Interviewer: The starting design is a 69-residue minibinder against an mRNA interferase from Acetobacter.

Target: MSFDLNTIRRGDVVLADLKGAIGTERNGKNIICLVVQNDVGNKFSPMTIIVPLNDISQSKNLPIQVKISAAERGNEGKDAVIECGQIRTIDKKRISVLISRLPESVMKKVDQAIKISLNL

Starting binder: QRREIDLKGLDWLILTEREIEQLILNSADPKRAFEQMIAAVNKSDASDEEKEKGRRVIKKVYERVVERQ

Backbone model:
Amino acid sequence: MSFDLNTIRRGDVVLADLKGAIGTERNGKNIICLVVQNDVGNKFSPMTIIVPLNDISQSKNLPIQVKISAAERGNEGKDAVIECGQIRTIDKKRISVLISRLPESVMKKVDQAIKISLNL
Amino acid sequence: QRREIDLKGLDWLILTEREIEQLILNSADPKRAFEQMIAAVNKSDASDEEKEKGRRVIKKVYERVVERQ
Repeated sequence: MSFDLNTIRRGDVVLADLKGAIGTERNGKNIICLVVQNDVGNKFSPMTIIVPLNDISQSKNLPIQVKISAAERGNEGKDAVIECGQIRTIDKKRISVLISRLPESVMKKVDQAIKISLNL
Repeated sequence: QRREIDLKGLDWLILTEREIEQLILNSADPKRAFEQMIAAVNKSDASDEEKEKGRRVIKKVYERVVERQ
């Protein structure tokens, strides 16, 4: 199944190469990320905006973290946390593959967490 | 647009079966993708029990994908 970078939409879960980050920035190859940029930008810009996912053990119950349960992921895998305070603009070329899409109910929680993170 | 996917350093622990399936399906070389995922499990600092479960799940998904082809 081929992947066109311009098909990325808000709510998509992707793998991204975040190498070259410094300090405490999320760093590494194959980081699991959620696309949070609006779909006009996703269609027409060479860049997108993501937040990374992390293992649930990294949850500190902060309002800028969104827990996503195994049930919300179709009863598959382990619970995870979406790090909505770690908002990052990346070139789409950093994205290697689209692997899933989160339900609207989760994205509503992400909306609120991003608003808190950015004081909106 | 098909890509050769390098899965070194993959955080396998939080992937769902469907996400593992998508990684294999999007790979130009499904067997290599499978081997890279197993290597990621083996190199991780997860417990032995979690690693064994992860290897079982990845193998199950890989075999399912190969059977459909």

How does it sit?

Designer: Every structure and outcome here is computed, not measured. The binder's opening loop lies along the target, with Leu10 against target Leu15 and Asn30, and Ile14 among target Ile32, Leu53, Asn54, Asp55 and Ala80. Its first helix covers target Val97 and Ile99, and its Glu19 forms a salt bridge with target Arg73.

Interviewer: Take p.Lys8Glu + p.Asn26Val. Binder Lys8 makes a backbone hydrogen bond to target Asn30, and Asn26 rests on target Val97. Gain, loss or no change?

Designer: A large predicted gain, so both enter the working design. Glu8 keeps the bond, Val26 only grazes target Val97, and binder Thr16 shifts onto target Ala70 and Asn75. An acid may suit the nearby target Lys29, but neither replacement can be credited alone.

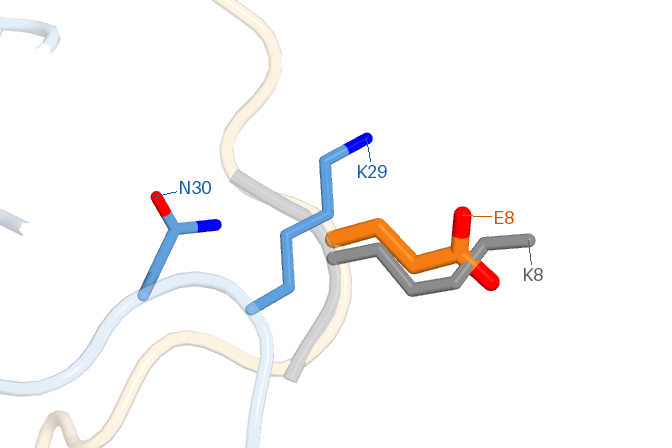
Binder p.Lys8Glu, old side chain gray and new orange, with target Lys29 and Asn30 in blue. The close-ups each come from a single predicted structure, whose polar contacts are dashed; the text goes by what most predictions agree on, which may be fewer bonds.

Interviewer: Could p.Asp11Tyr + p.Glu17Ser weaken the interaction? Binder Asp11 pairs with target Arg26, while Glu17 touches target Asn75 and bonds backbone to backbone with target Glu76.

Designer: Yes, it is predicted to weaken it. Ser17 removes a repulsion with target Glu76 and hydrogen-bonds to target Asn75, but Tyr11 only skims the surface. The lost salt bridge may outweigh that relief.

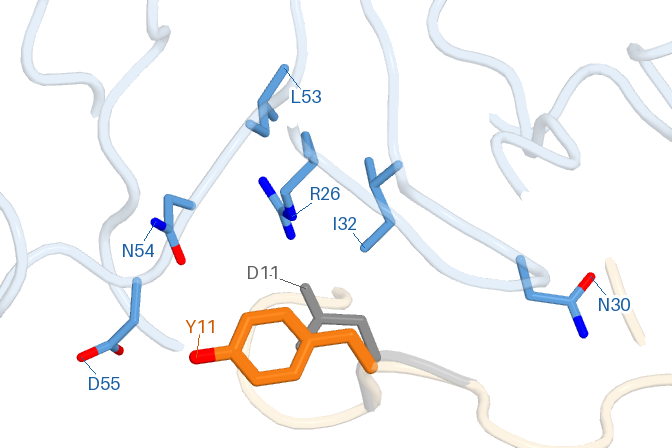
Binder p.Asp11Tyr near target Arg26, Asn30 and Asp55.

Interviewer: Binder Leu10 leans on target Leu15. Is it correct that p.Leu10Val outperforms the working design?

Designer: No, its predicted binding is far poorer. Val10 still meets target Leu15 and adds target Asn30, but binder residues 16 to 18 stop packing against target Asn75. The shorter side chain may reseat the loop.

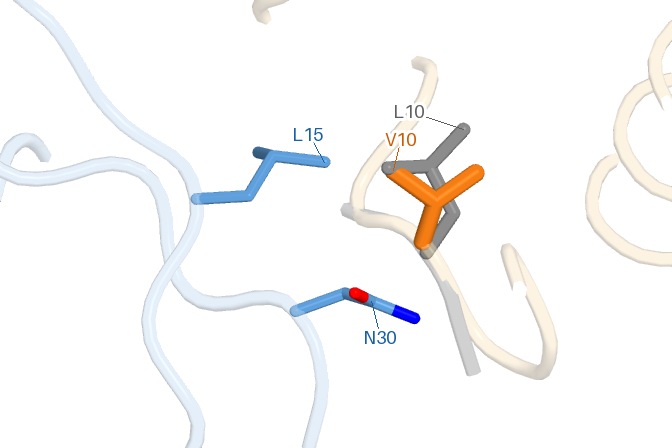
Binder p.Leu10Val with target Leu15 and Asn30.

Interviewer: Would you expect p.Glu19Gln to destabilise the complex? Binder Glu19 lies against target Ile99 and hydrogen-bonds to target Ser100.

Designer: Yes, the modelled complex is greatly destabilised. Gln19 keeps those contacts, so they don't explain it. Negative charge may matter near target Arg73, its salt-bridge partner in the starting design.

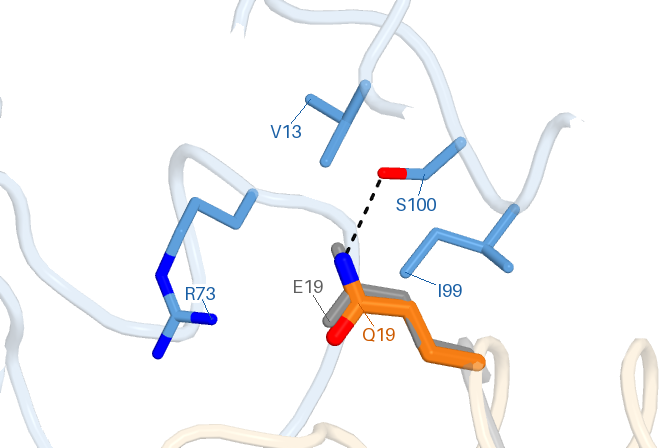
Binder p.Glu19Gln with target Arg73, Ile99 and Ser100.

Interviewer: In p.Asp11Lys + p.Ile14Arg, the binder changes its partner for target Arg26 and the residue nestled by target Ile32 and Leu53. Gain, loss or no change?

Designer: A large predicted loss. The mutant cannot be placed reliably. Plausibly, lysine repels target Arg26 and arginine is costly to bury among nonpolar groups.

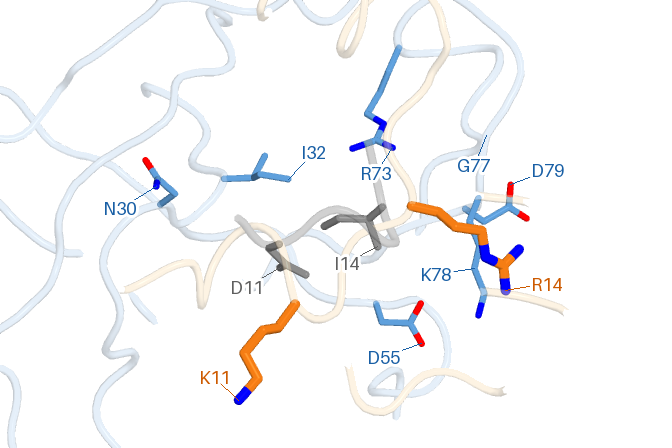
Binder p.Asp11Lys + p.Ile14Arg laid onto the earlier pose, with target Asn30, Ile32 and Asp55.

Interviewer: Could p.Ile14Leu + p.Glu19Ala weaken the interaction? Binder Ile14 fills that same site, and Glu19 bonds to target Ser100.

Designer: Yes, severely, by prediction. No dependable arrangement emerges. Alanine has neither glutamate's charge nor its side-chain hydrogen bond, and leucine may fit differently, but their effects are inseparable here.

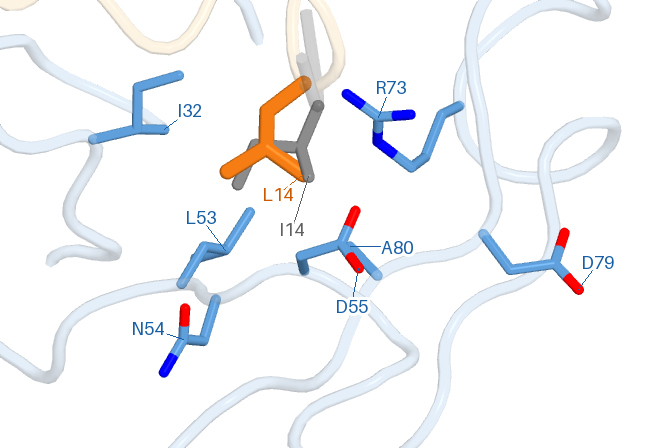
Binder p.Ile14Leu among target Ile32, Leu53 and Ala80.

Interviewer: Binder Gln1 brushes target Ser2, and Asp11 pairs with target Arg26. Does p.Gln1Phe + p.Asp11Leu outperform the working design?

Designer: No, it is predicted to underperform badly. Phe1 makes only glancing contact, while Leu11 settles against target Asn54 and Asp55. That packing apparently cannot replace the salt bridge.

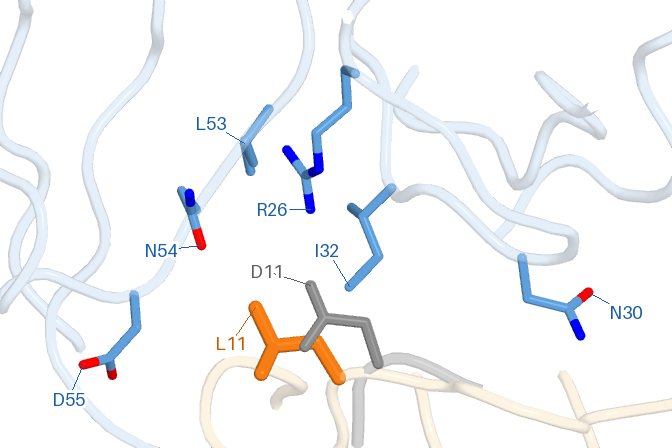
Binder p.Asp11Leu with target Arg26, Asn54 and Asp55.

Interviewer: Would you expect p.Ile14Trp + p.Val26Met to destabilise the complex? Binder Ile14 reaches target Leu53 and Ala80, while Val26 grazes target Val97.

Designer: Yes, strong destabilisation is expected. Met26 packs against target Met1 and Val97, but Trp14 trades target Ala80 for Lys78, and binder Leu13 leaves target Asp55. The ring may be too bulky to seat properly.

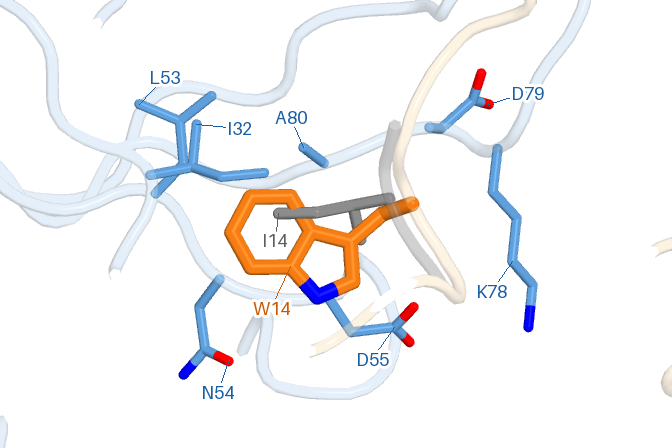
Binder p.Ile14Trp with target Ile32, Lys78 and Ala80.

Interviewer: Binder Asp6 forms a salt bridge with target Lys29, and Leu23 covers target Leu15, Val97 and Ile99. Is it correct that p.Asp6Asn + p.Leu23Ile does better?

Designer: No, predicted binding is on par, and the working design stays. Ile23 loses target Val97. Asn6 gives up the salt bridge, but binder Glu8 takes it over, which may compensate.

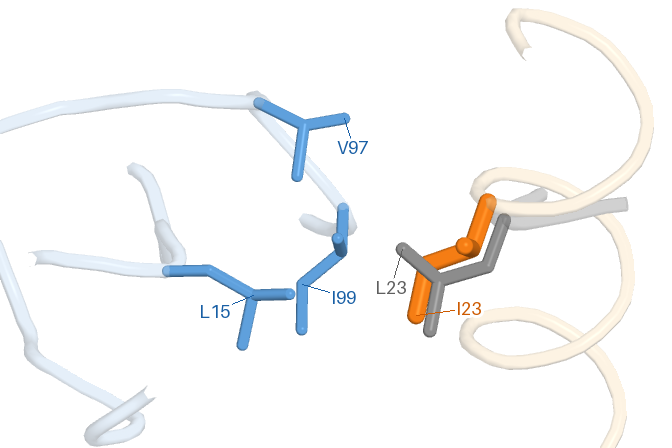
Binder p.Leu23Ile with target Leu15, Val97 and Ile99.

Interviewer: The binder's own Leu15 rests on target Ile32. Gain, loss or no change from p.Leu15Phe?

Designer: A large computed loss. Phe15 additionally reaches target Leu15 and Ile99, but binder Ile14 loses target Leu53 and Asn54. The ring seems to win contacts by displacing its neighbour.

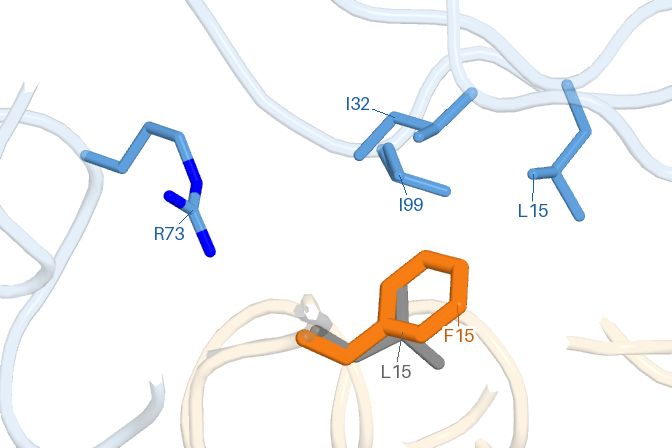
Binder p.Leu15Phe with target Leu15, Ile32 and Ile99.

Interviewer: Could p.Glu19Arg + p.Leu23Val weaken the interaction? Both original residues touch target Ile99, and binder Glu19 also bonds to target Ser100.

Designer: Yes, much weaker binding is predicted. The mutant's position is uncertain. Arginine may repel target Arg73, and valine may be too short to cover the nonpolar patch.

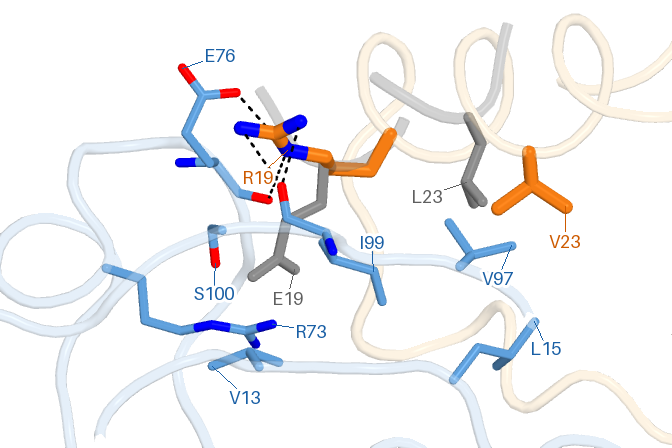
Binder p.Glu19Arg + p.Leu23Val with target Leu15, Arg73 and Ile99.

Interviewer: Binder Gln22 also lies against target Ile99. Would you expect p.Gln22Arg to destabilise the complex?

Designer: No, the modelled complex is stabilised, and this replacement joins the working design. Arg22 keeps that contact and adds a hydrogen bond to the backbone of target Leu98. Its longer reach probably makes the difference.

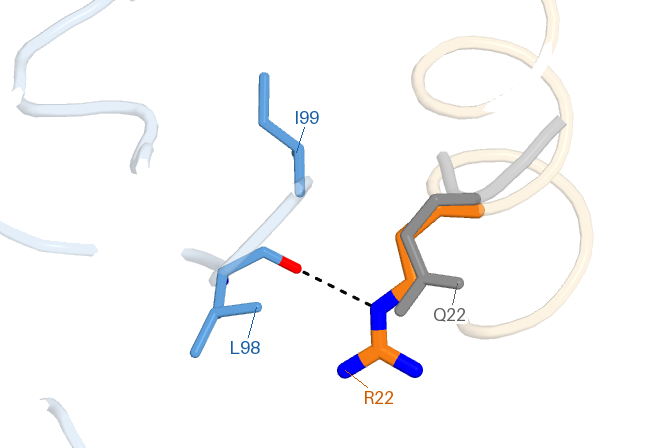
Binder p.Gln22Arg with target Leu98 and Ile99.

Interviewer: Binder Arg3 touches target Ser2 and Phe3, while binder Val57, in the third helix, has no lasting contact. Gain, loss or no change from p.Arg3Gln + p.Val57Arg?

Designer: A predicted gain, and both are carried forward. Gln3 stays on target Phe3 and hydrogen-bonds to the backbone of target Ser96. Arg57 merely brushes target Gly77, but binder Lys60 now pairs with target Glu76. Either replacement could be responsible.

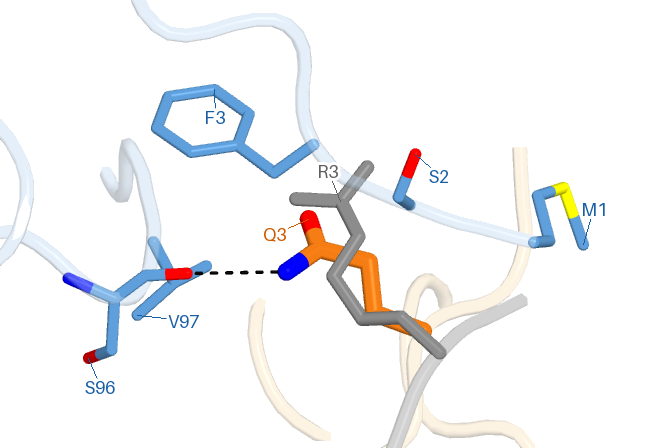
Binder p.Arg3Gln with target Ser2, Phe3 and Ser96.

Interviewer: Could p.Leu10Ser + p.Thr16Ser weaken the interaction? Binder Leu10 now touches target Leu15 and Asn30, and Thr16 sits against target Ala70 and Arg73.

Designer: Yes, it is expected to weaken it greatly. Ser10 bonds to the backbone of target Asn30 but loses target Leu15, Ser16 hardly makes contact, and binder Asp11 loses its salt bridge. Removing nonpolar bulk probably loosens the loop.

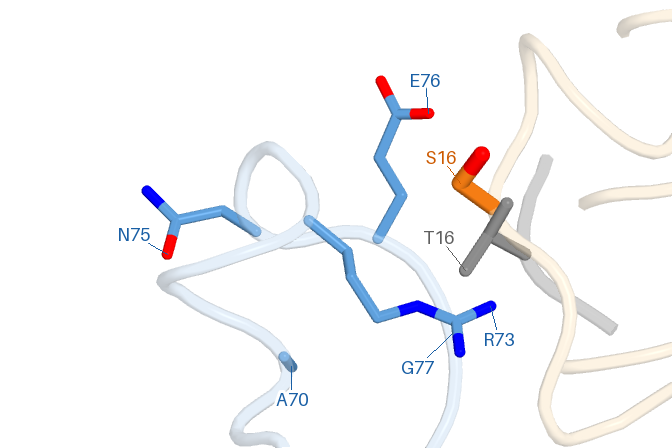
Binder p.Thr16Ser with target Ala70, Arg73 and Glu76.

Interviewer: In this working design, binder Glu19 pairs with target Arg73 and bonds to target Ser100. Is it correct that p.Glu19Arg alone outperforms it?

Designer: No, predicted binding falls far short. There is no trustworthy placement to inspect, but charge reversal would turn attraction into repulsion. Together with the glutamine mutant, this suggests the position needs its acid.

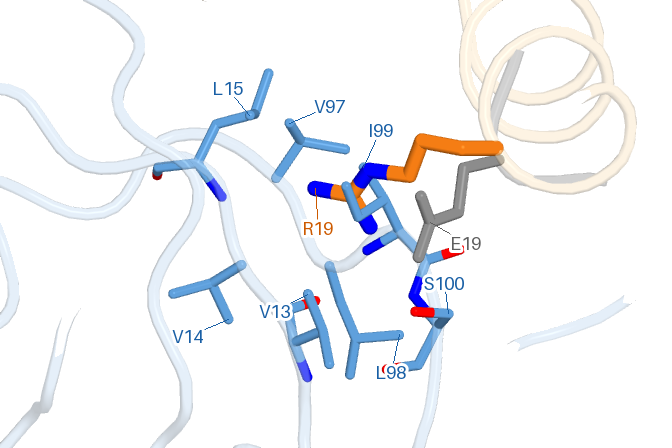
Binder p.Glu19Arg laid onto the earlier pose, with target Val13, Ile99 and Ser100.

Interviewer: Would you expect p.Glu8Leu + p.Glu50Ile to destabilise the complex? These binder glutamates form salt bridges with target Lys29 and Lys78, respectively.

Designer: Yes, it is predicted to be less stable. Leu8 retains the backbone bond to target Asn30, while Ile50 finds no steady partner. Losing the charge pairs is the likely cost, though their shares are unknown.

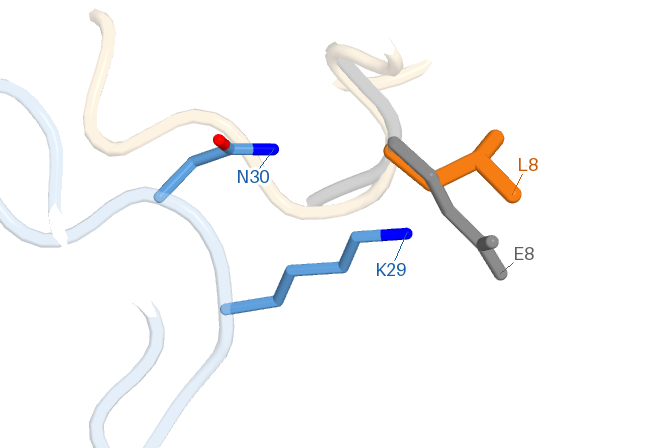
Binder p.Glu8Leu with target Lys29 and Asn30.

Interviewer: Binder Ile14 still sits among target Ile32, Leu53, Asn54, Asp55 and Ala80. Gain, loss or no change from p.Ile14Leu alone?

Designer: A large predicted loss. Leu14 misses target Leu53 and Ala80, and binder Asp11 loses its hold on target Arg26, Asn30 and Ile32. Leucine is the same size but branches farther from the backbone, so shape seems decisive.

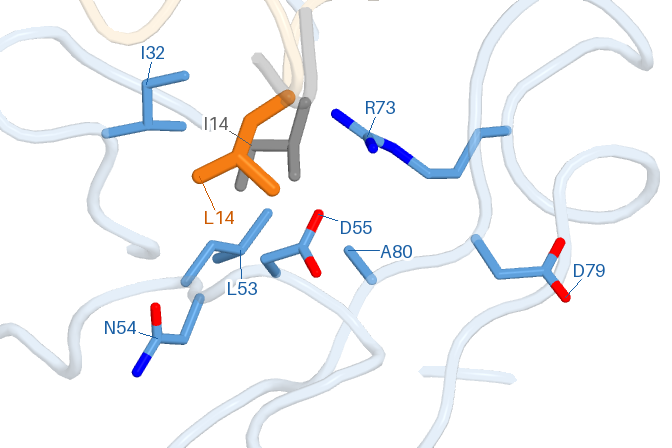
Binder p.Ile14Leu with target Ile32, Leu53, Asn54 and Ala80.

Interviewer: Could p.Arg2Trp + p.Asp11His weaken the interaction? Binder Arg2 grazes target Met1, and Asp11 engages target Arg26, Asn30 and Ile32.

Designer: Yes, the computed weakening is large. Trp2 remains peripheral, while His11 turns to target Asn54 and Asp55. The missing salt bridge is again a plausible cause.

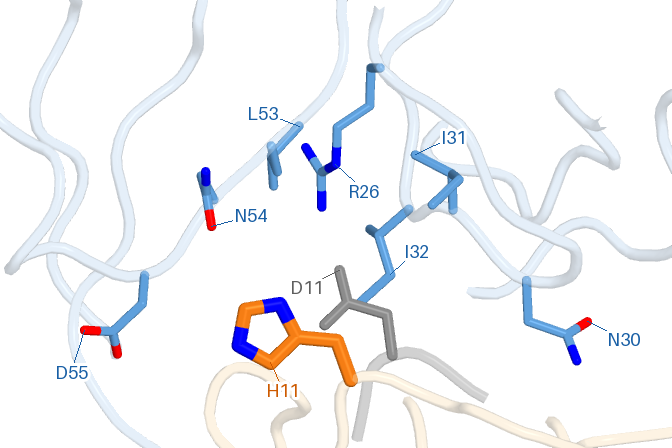
Binder p.Asp11His with target Arg26, Asn54 and Asp55.

Interviewer: Which design comes out best overall?

Designer: The one carrying p.Arg3Gln + p.Lys8Glu + p.Gln22Arg + p.Asn26Val + p.Val57Arg. It is predicted to bind far better than the start, with a confidently modelled interface.

Final binder: QRQEIDLEGLDWLILTEREIERLILVSADPKRAFEQMIAAVNKSDASDEEKEKGRRRIKKVYERVVERQ

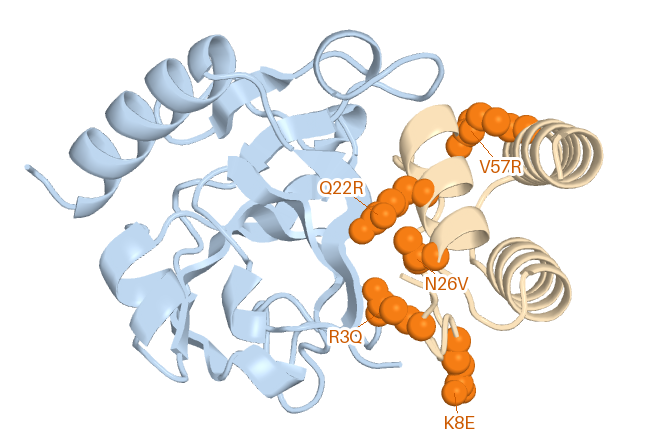
The final complex, target pale blue and binder pale orange, with side chains that differ from the start as orange spheres.

Interviewer: What does this target want from a binder?

Designer: The predictions favor a closely fitted nonpolar loop: binder Leu10 on target Leu15, binder Ile14 reaching target Leu53 and Ala80, and binder Leu15 on target Ile32. Even conservative replacements fare badly there. They also favor an acid at binder position 19, facing target Arg73, and arginine at 22, reaching the backbone of target Leu98.

Paired replacements suggest, less directly, keeping binder Asp11 for target Arg26, acids near target Lys29 and Lys78, and Gln3 together with Arg57 in the binder. Position 23 appears to accept leucine or isoleucine. Avoid shrinking position 10, reshaping 14, enlarging 15, or neutralising or reversing the charge at 19, and distrust new contacts that come at the expense of the loop's existing fit.